# Reading the interface of a minibinder for an Actinomycetes polymer-forming protein

Target, a polymer-forming protein from Actinomycetes: MDHEHALDIHILADGSEERRQPWVITDGHERLTGAHSGGVCVHAEASFEVARRGRLSGSLSLQPGSSARIAGQHAGSLHVGAGAVAEVVGDQSGSVHVEDGGLVKVHPGGKLAGSLHVAGLVENRGIRGGPVQVSGGVVEDLDGGSVKQPTKGPRGENVYRW

Starting binder, 75 residues: MSEQPIVSSPGELLELFLAWMERNGYKYDLDLPPEDVERAELIIFTFFEDGTVDVVLVDEDGEVVVVNFPPQENQ

This is the structural model for those sequences.
């Protein structure tokens, strides 16, 4: 029951669904250099990198004490546990969820395009553009870090074009 | 044998997904920009407990549109 991984749901062409287990990284360092559509879960003391040519579309979950670097493109959600660190040099387009004690560092050139839900800390030296919900945490725009403004859609939705 | 029709557009794929949502009890009105849907290679939905929905649309060139829908209120 504890430590159950989030499952990705795949909708198949016949309208059926398939739930898929994530790629679990239990130790060491793994690099994604191509495309991966499944979820990824990084355990304590392990690390993961979406390399510059890497494209991750599934969820990325950082267990407490793990780390990740996004130099390429990540379109799925990013979950950063207590004591975990994510560094964004490339594009994080899915939503970002930072637990109390978690840390996200956005470097110059990095992009946070999805909604931010922050109980921990986000240090933005790149561009962030998404609604922000803070629940005890902090989002800081540092050293030229900026905030992209949306346009409104016809039904009041917020549209961020990158 | 079960031969499914080939999905011929991103809009048709979106309609399949919306039907799946309704079948599974998710009642959201998600009116996405049709030009961005047509260009999309990848569409990712994130559903929040407060009723907010993010939709990420990525084209083959890596260009991204994110659409955030505020809570579609109900009780």
């Amino acid at each position: 029951m504890d430590h159950e991984h989030a499952l990705d749901i795949h909708i198949l062409a016949d309208g059926s669904e398939e739930r898929r287990q994530p790629w679990v990284i239990t130790d060491g360092h793994e690099r994604l250099t191509g495309a991966h559509s499944g979820g990824v879960c990084v355990h304590a003391e392990a690390s993961f990198e979406v390399a510059r040519r890497g494209r991750l579309s599934g969820s990325l979950s950082l267990q407490p004490g793990s780390s990740a670097r996004i130099a390429g493109q990540h379109a799925g959600s990013l979950h950063v546990g207590a004591g975990a660190v994510a560094e964004v040099v490339g594009d994080q387009s899915g939503s970002v969820h930072v637990e109390d004690g978690g840390l996200v560092k956005v470097h110059p050139g990095g992009k946070l395009a999805g909604s931010l839900h922050v109980a921990g800390l986000v240090e933005n030296r790149g561009i962030r553009g998404g609604p922000v919900q803070v629940s005890g945490g902090v989002v800081e725009d540092l050293d030229g870090g900026s905030v992209k403004q949306p346009t409104k859609g016809p039904r009041g939705e917020n549209v961020y074009r990158w | 044998m079960s031969e499914q029709p080939i999905v011929s557009s991103p809009g048709e794929l979106l309609e399949l997904f919306l039907a799946w949502m309704e079948r599974n009890g998710y009642k959201y009105d998600l009116d996405l920009p049709p030009e961005d849907v047509e260009r999309a290679e990848l569409i990712i939905f994130t559903f929040f407990e407060d009723g907010t929905v993010d939709v990420v649309l990525v084209d083959e060139d890596g260009e991204v549109v994110v659409v955030n829908f505020p809570p579609q209120e109900n009780q």

In the starting model, the binder's fourth strand pairs with the target strand running through Asn158, Tyr160 and Trp162. Its second and third strands cover a target surface of small residues, including Ser57, Ala75, Ser93 and Ser115, while its first helix rests against the target's Ile11 and Glu17.

All structures and binding outcomes here are computed, and none has been checked by experiment. Each mutant is made from the baseline, the best design so far, and compared with it. Replacements are always in the binder, and the residues they contact belong to the target.

## 1. V64I, V65I and V66T

In the fourth strand, Val64 packs against Ser93 and Trp162, Val65 against Arg161, and Val66 against Ala113. Is complex formation favoured or disfavoured by these replacements?

Prediction: Strongly disfavoured. No reliable bound arrangement emerges. Extra bulk and a new hydroxyl may disturb the strand pairing, but their effects cannot be separated.

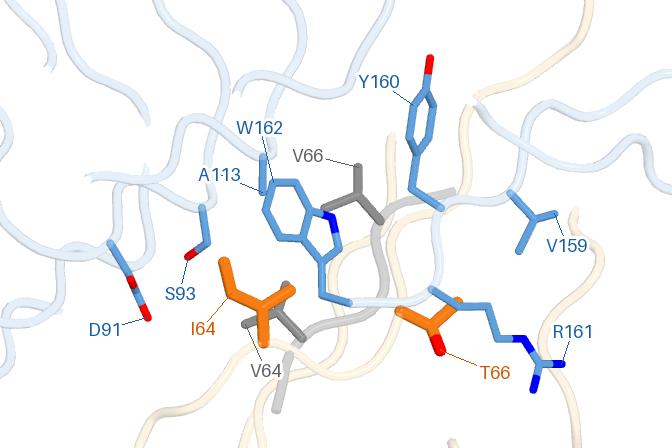
V64I and V66T near target Ser93, Ala113 and Trp162, with old side chains gray, new ones orange and target residues blue. Here and below, any dashes link polar atoms that lie close in one sampled model; the description keeps to bonds found in a majority of the models.

## 2. E41I and L42H

In the second strand, Glu41 forms a salt bridge with Arg55, and Leu42 rests on Ser57. How would binding shift with E41I and L42H?

Prediction: It would likely weaken. His42 still meets Ser57, but Ile41 has no lasting partner, and binder Ile44 loses Ser57. The missing charge pair may contribute.

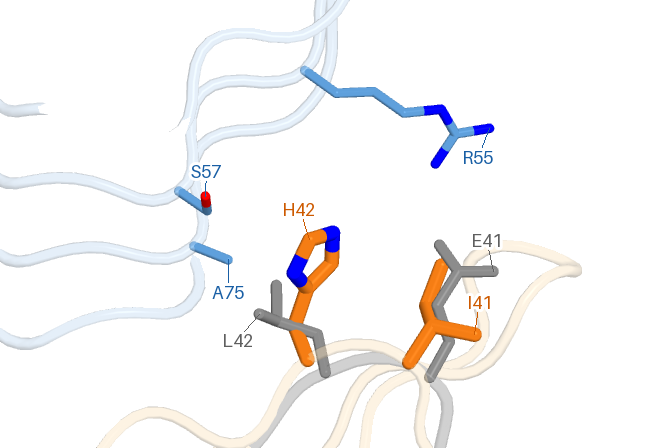
E41I and L42H with target Arg55, Ser57 and Ala75.

## 3. S2E, V7I and V64I

Ser2 and Val7, near the N-terminus, make no steady contact; Val64 lies against Ser93 and Trp162. Which way does affinity move with these replacements?

Prediction: It stays about level, and the baseline stands. Glu2 and Ile7 remain unengaged. Ile64 also reaches Asp91, while binder Ile44 loses Ser57. Position 64 appears to tolerate an extra methyl group.

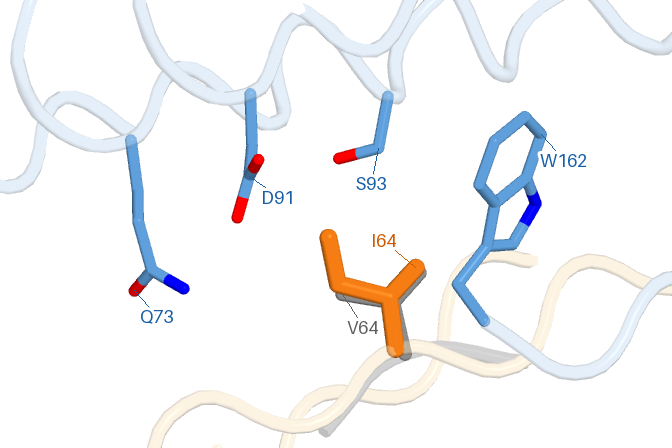
V64I with target Asp91, Ser93 and Trp162.

## 4. V66Y and V67S

Val66 sits on Ala113 and pairs its backbone with Tyr160; Val67 lies across Glu157 and Val159. Do V66Y and V67S favour or disfavour the complex?

Prediction: They strongly disfavour it, and no dependable pose is found. Tyrosine may be too large for this spot, while serine offers less nonpolar surface and suits strands less well than valine.

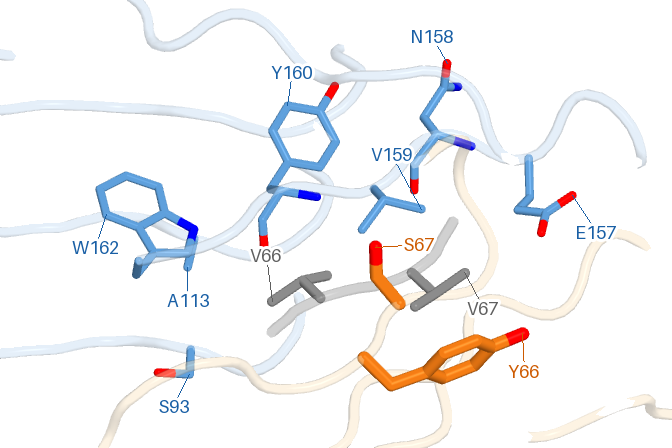
V66Y and V67S laid onto the baseline pose, near target Ala113, Glu157 and Val159.

## 5. D36E, F48M and N68L

Asp36, in the second helix, forms a salt bridge with Arg161. Second-strand Phe48 covers Ser95, His97 and His117. Fourth-strand Asn68 touches Pro131 and hydrogen-bonds to Asn158. How would binding respond to these replacements?

Prediction: It would probably weaken. Glu36 keeps the salt bridge, but Met48 holds only His97. Leu68 adds packing on Asn158 and Tyr160 and keeps the backbone bond, losing the side-chain one. Methionine may be a poor substitute for a flat ring among histidines.

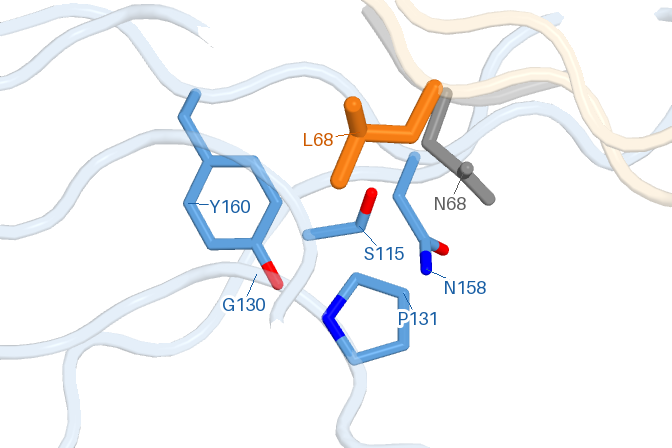
N68L with target Pro131, Asn158 and Tyr160.

## 6. Q4F and W20F

First-strand Gln4 has no steady partner. Trp20, in the first helix, packs against Ile11 and Glu17 and hydrogen-bonds to the latter. Where does affinity go with Q4F and W20F?

Prediction: Essentially nowhere, so the baseline stays. Phe4 finds no partner, and Phe20 keeps only Ile11. The bond to Glu17 therefore seems dispensable here.

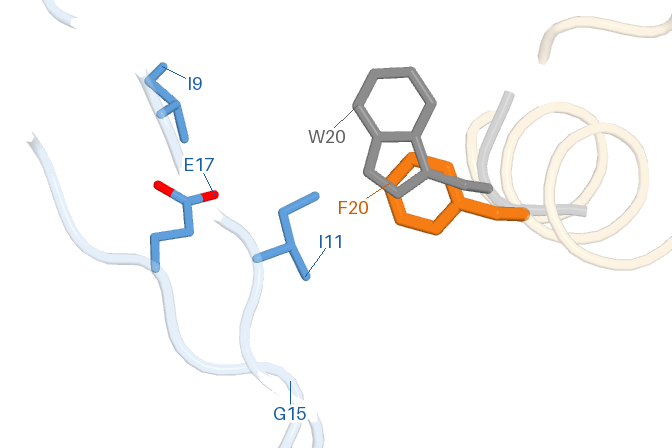
W20F with target Ile11 and Glu17.

## 7. L42V and P70K

Leu42 rests on Ser57, and Pro70, just past the fourth strand, grazes Gly156 and Glu157. Is association favoured or disfavoured by L42V and P70K?

Prediction: Disfavoured. Val42 scarcely reaches Ser57, Lys70 makes no lasting contact, and binder Asn68 loses its side-chain bond to Asn158. Shorter reach at 42 or a looser strand end could be responsible.

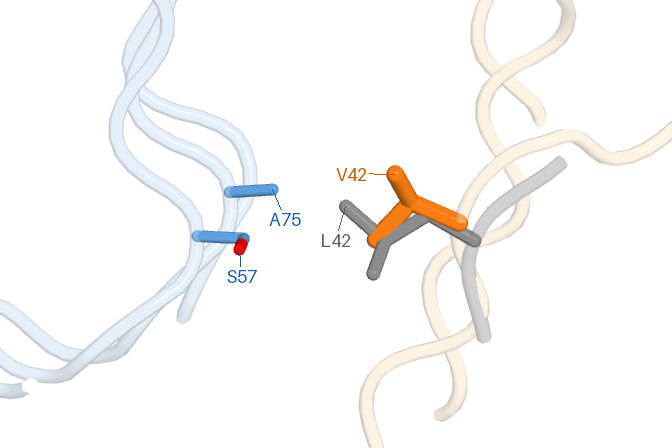
L42V with target Ser57 and Ala75.

## 8. P33Y, D59W and V66I

Loop residue Pro33 brushes Arg161, third-strand Asp59 brushes Arg55, and Val66 sits on Ala113. How would binding change with these larger side chains?

Prediction: It would likely weaken. Tyr33 packs against Pro154, Trp59 grazes Arg161 and Ile66 adds Tyr160, while binder Ile44 loses Ser57. These mostly added contacts do not explain the decline.

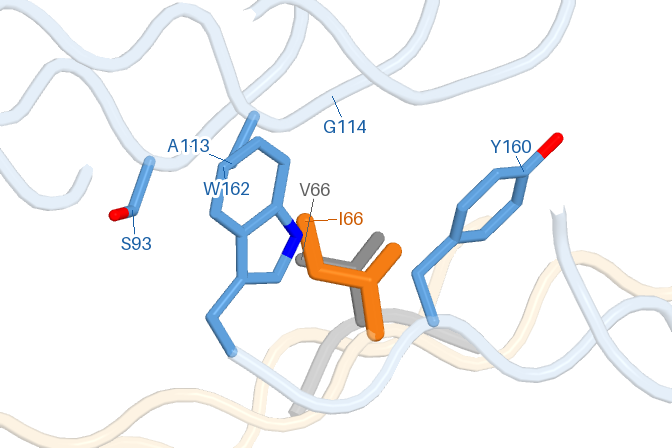
V66I with target Ala113 and Tyr160.

## 9. V7I, P10E and D54Q

Val7 and loop residue Pro10 have no steady partners. Third-strand Asp54 hydrogen-bonds to the backbone and side chain of Ser115. Which direction does affinity take with these replacements?

Prediction: Upward, and this mutant becomes the baseline. The pose shifts: Ile7 meets target Ile11, and binder Ile6 pairs its backbone with target Ile9. Gln54 keeps the Ser115 bonds and adds Gly114. Glu10 stays free, and binder Asn68 loses its side-chain bond to Asn158. The new strand pairing may help, though V7I brought no such gain in mutant 3.

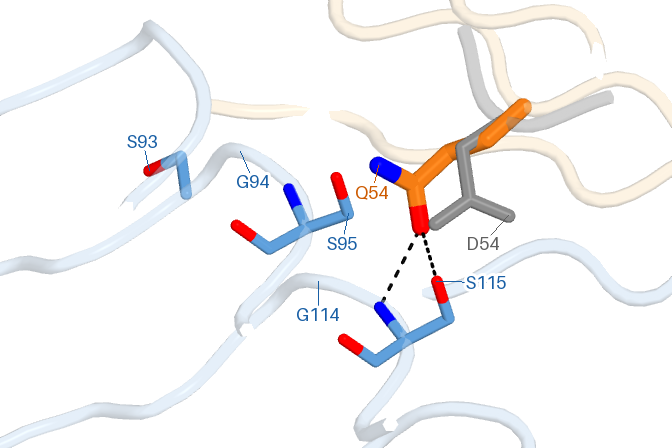
D54Q with target Gly114 and Ser115.

## 10. I6L and D29M

Ile6 now packs against Asp8 and pairs with Ile9, while loop residue Asp29 forms a salt bridge with Arg155. Is the complex favoured or disfavoured by I6L and D29M?

Prediction: Disfavoured. Leu6 lies against Ala13 instead, without the backbone bond, and Met29 only skims Arg155. Either the displaced strand or the lost charge pair could account for this.

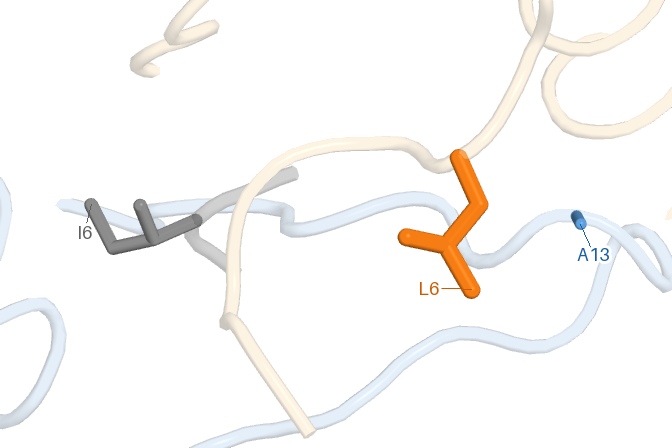
I6L near target Ala13, with the old binder laid onto the new pose.

## 11. D31N, I44V and V66G

Loop residue Asp31 lies near the like-charged Glu157. Ile44 covers Ser57 and Ala75, and Val66 covers Ala113. How would binding shift with these replacements?

Prediction: It would likely weaken sharply, with no trustworthy pose. Any relief of repulsion is probably outweighed by lost packing and by glycine's flexibility within a paired strand.

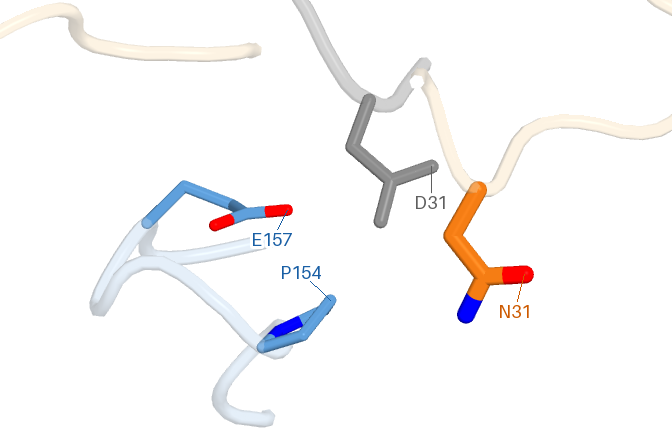
D31N laid onto the baseline pose, near target Pro154 and Glu157.

## 12. V56L and V65R

Third-strand Val56 rests on Ser93, and Val65 on Arg161. Which way does affinity move with V56L and V65R?

Prediction: Steeply downward; the model settles on no convincing complex. Arg65 would put a positive charge beside target Arg161, and Leu56 may crowd Ser93.

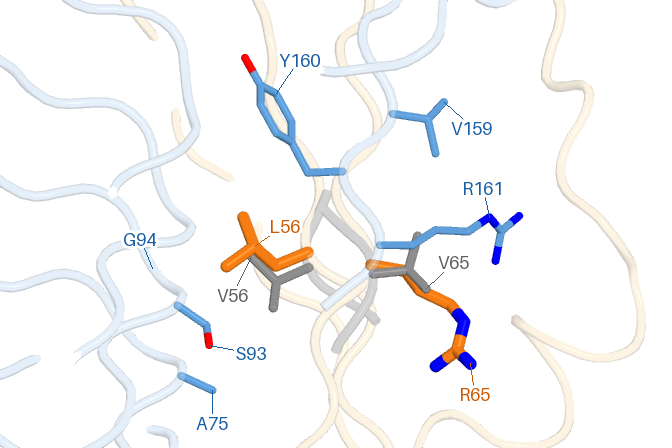
V56L and V65R laid onto the baseline pose, near target Ser93, Val159 and Arg161.

## 13. R23M and V64P

Arg23, in the first helix, grazes Gly15 and Glu17; Val64 packs and pairs with Trp162. Do R23M and V64P favour or disfavour association?

Prediction: They strongly disfavour it. Met23 has no steady partner. Pro64 keeps Trp162 and touches Ser93, but binder Leu42 loses Ser57 and binder Gly62 loses a bond to Gln73. Proline's constrained backbone may distort the surrounding sheet.

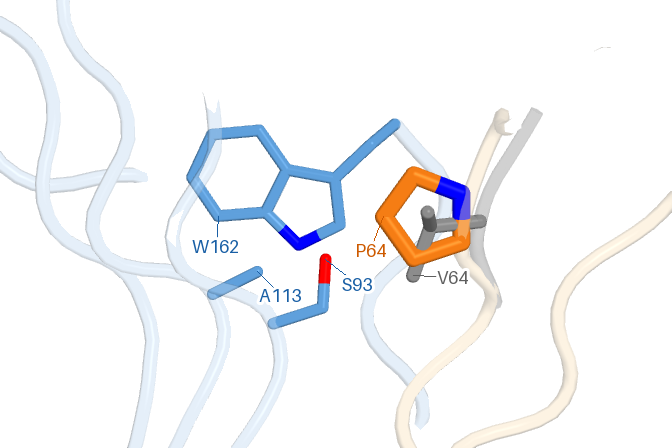
V64P with target Ser93 and Trp162.

## 14. P5M and V64I

First-strand Pro5 touches Ile9, and Val64 lies against Trp162. How would binding respond to P5M and V64I?

Prediction: It would probably strengthen, making this the baseline. Met5 pairs its backbone with Ile9 and packs against Asp8, Ser59, Gly76 and Ser77. Ile64 adds Asp91 and Ser93. Methionine supplies both reach and the backbone NH that proline lacks. It is the likelier contributor, since V64I brought no gain in mutant 3.

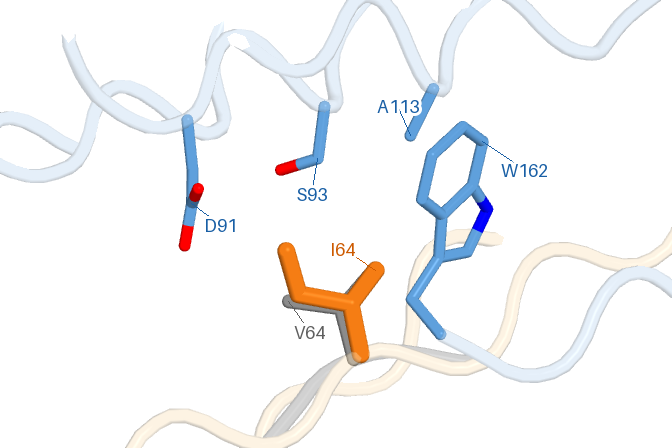
V64I with target Asp91, Ser93 and Trp162.

## 15. I7R and I64T

Ile7 pairs with Ile9 and Ile11 and packs against His10. Ile64 covers Asp91, Ser93 and Trp162. Where does affinity go with I7R and I64T?

Prediction: Far downward. Both positions keep their backbone bonds but lose their packing, suggesting that strand pairing needs support from nonpolar side chains.

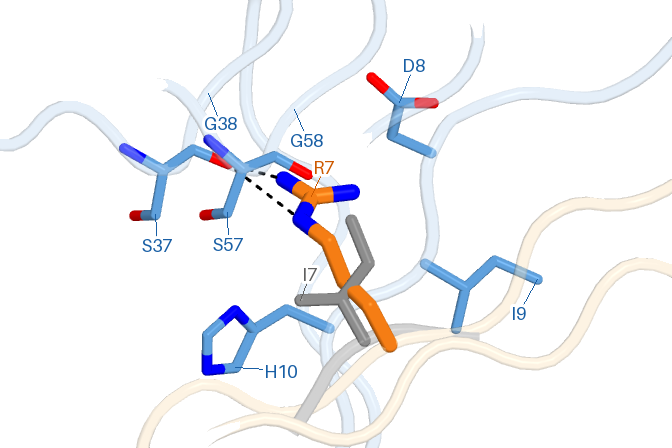
I7R with target Asp8, Ile9 and His10.

## 16. W20H, F48M and Q54N

Trp20 contacts Ile9, Ile11 and Glu17; Phe48 covers Ser95 and His117; Gln54 hydrogen-bonds to Ser115. Is complex formation favoured or disfavoured by these replacements?

Prediction: Strongly disfavoured, despite new N-terminal contacts. His20 loses Ile9, Met48 trades Ser95 for His97, and Asn54 loses the Ser115 bonds. Binder Ile64 also stops packing on Trp162. Length alone cannot explain the lost bonds, because the similarly short Asp54 made them.

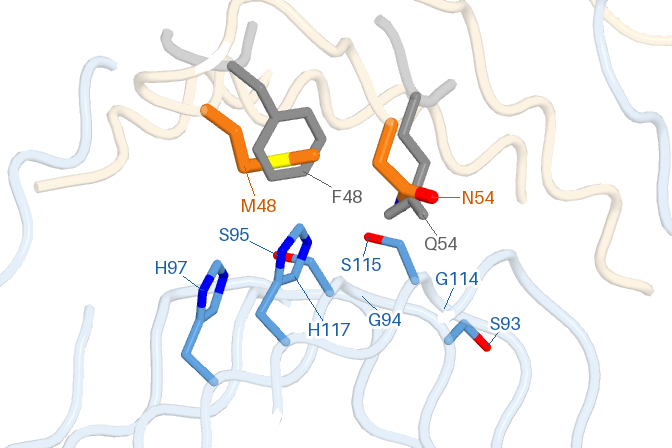
Q54N and F48M with target Ser95, His97, Ser115 and His117.

## 17. V56S, V67M and P70T

Val56 rests on Ser93, Val67 on Glu157 and Val159, and Pro70 on Gly156. How would binding change with these replacements?

Prediction: It would likely weaken greatly. Ser56 scarcely meets Ser93, Met67 keeps only Val159, and Thr70 disengages. Binder Val66 loses Ala113, and binder Asn68 swaps its backbone pairing with Asn158 for a bond to Ser115. The fourth strand appears to loosen.

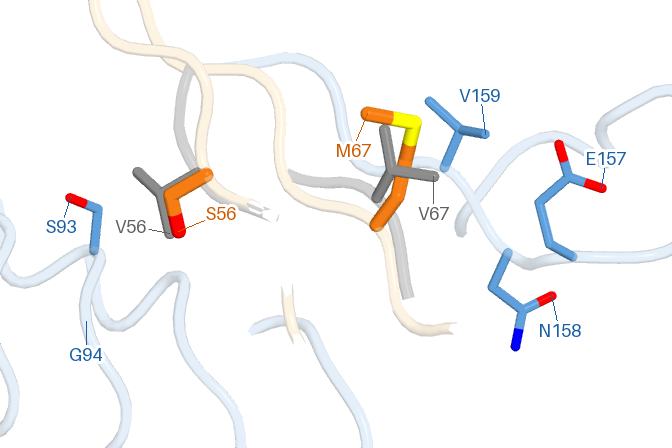
V56S and V67M with target Ser93, Glu157 and Val159.

## 18. I44A and F69L

Ile44 covers Ser57 and Ala75, and fourth-strand Phe69 lies against Glu157. Which direction does affinity take with I44A and F69L?

Prediction: Sharply downward. Leu69 keeps Glu157, but Ala44 only grazes Ala75. Although the first strand gains contacts, binder Phe17 loses Ile11, and bonds to target Ser115 and Gln133 disappear. Removing central bulk may unseat distant parts of the binder.

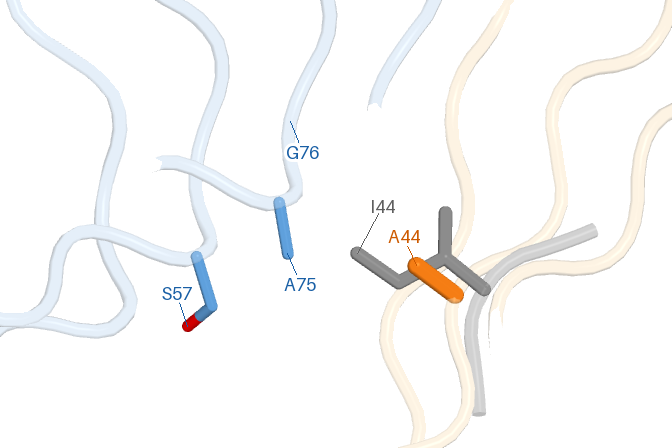
I44A with target Ser57, Ala75 and Gly76.

## 19. I64V and V65L

Ile64 covers Asp91, Ser93 and Trp162, while Val65 touches Arg161. Is the complex favoured or disfavoured by I64V and V65L?

Prediction: Favoured, and the mutant becomes the baseline. Val64 keeps only its backbone bond, but Leu65 spans Val159 and Arg161. Binder Ile7 gains Asp8, and binder Glu10 gains Leu12. Leucine's longer nonpolar reach plausibly helps, though it is not tested alone.

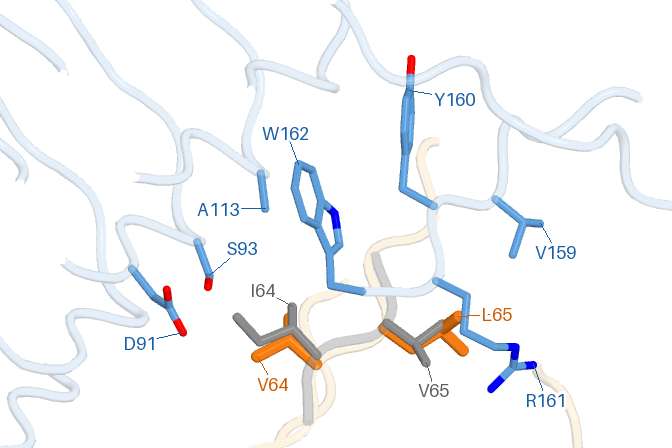
I64V and V65L with target Val159, Arg161 and Trp162.

## The resulting design

Mutant 19 is the best overall. It carries P5M, V7I, P10E, D54Q and V65L, and its confidently modelled interface is predicted to be far better than the starting one.

Final binder: MSEQMIISSEGELLELFLAWMERNGYKYDLDLPPEDVERAELIIFTFFEDGTVQVVLVDEDGEVLVVNFPPQENQ

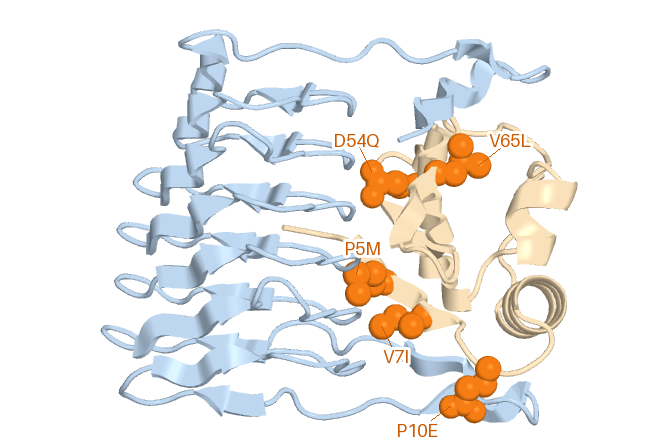
The final complex, with the target pale blue, the binder pale orange and side chains that differ from the start as orange spheres.

## What this target wants

The predictions favour backbone pairing at two target strands: binder Met5 and Ile7 with target Ile9 and Ile11, and binder positions 64, 66 and 68 with target Trp162, Tyr160 and Asn158. Nonpolar side chains accompany this pairing: methionine at 5, isoleucine at 6 and 7, valine or isoleucine at 64, leucine at 65, and valine at 66 and 67.

Over the target's small residues, the models favour binder Leu42, Ile44 and Val56, with Phe48 beside target His117 and Gln54 bonding to target Ser115. Tryptophan or phenylalanine at 20 covers target Ile11. Binder Asp29 and Asp36 complement target Arg155 and Arg161.

The predictions discourage proline or glycine within the paired strands, polar replacements at 7, 56, 64, 66 or 67, arginine at 65, larger residues at 66, and smaller ones at 42 or 44. Because every mutant combines replacements, these single-position preferences remain inferences.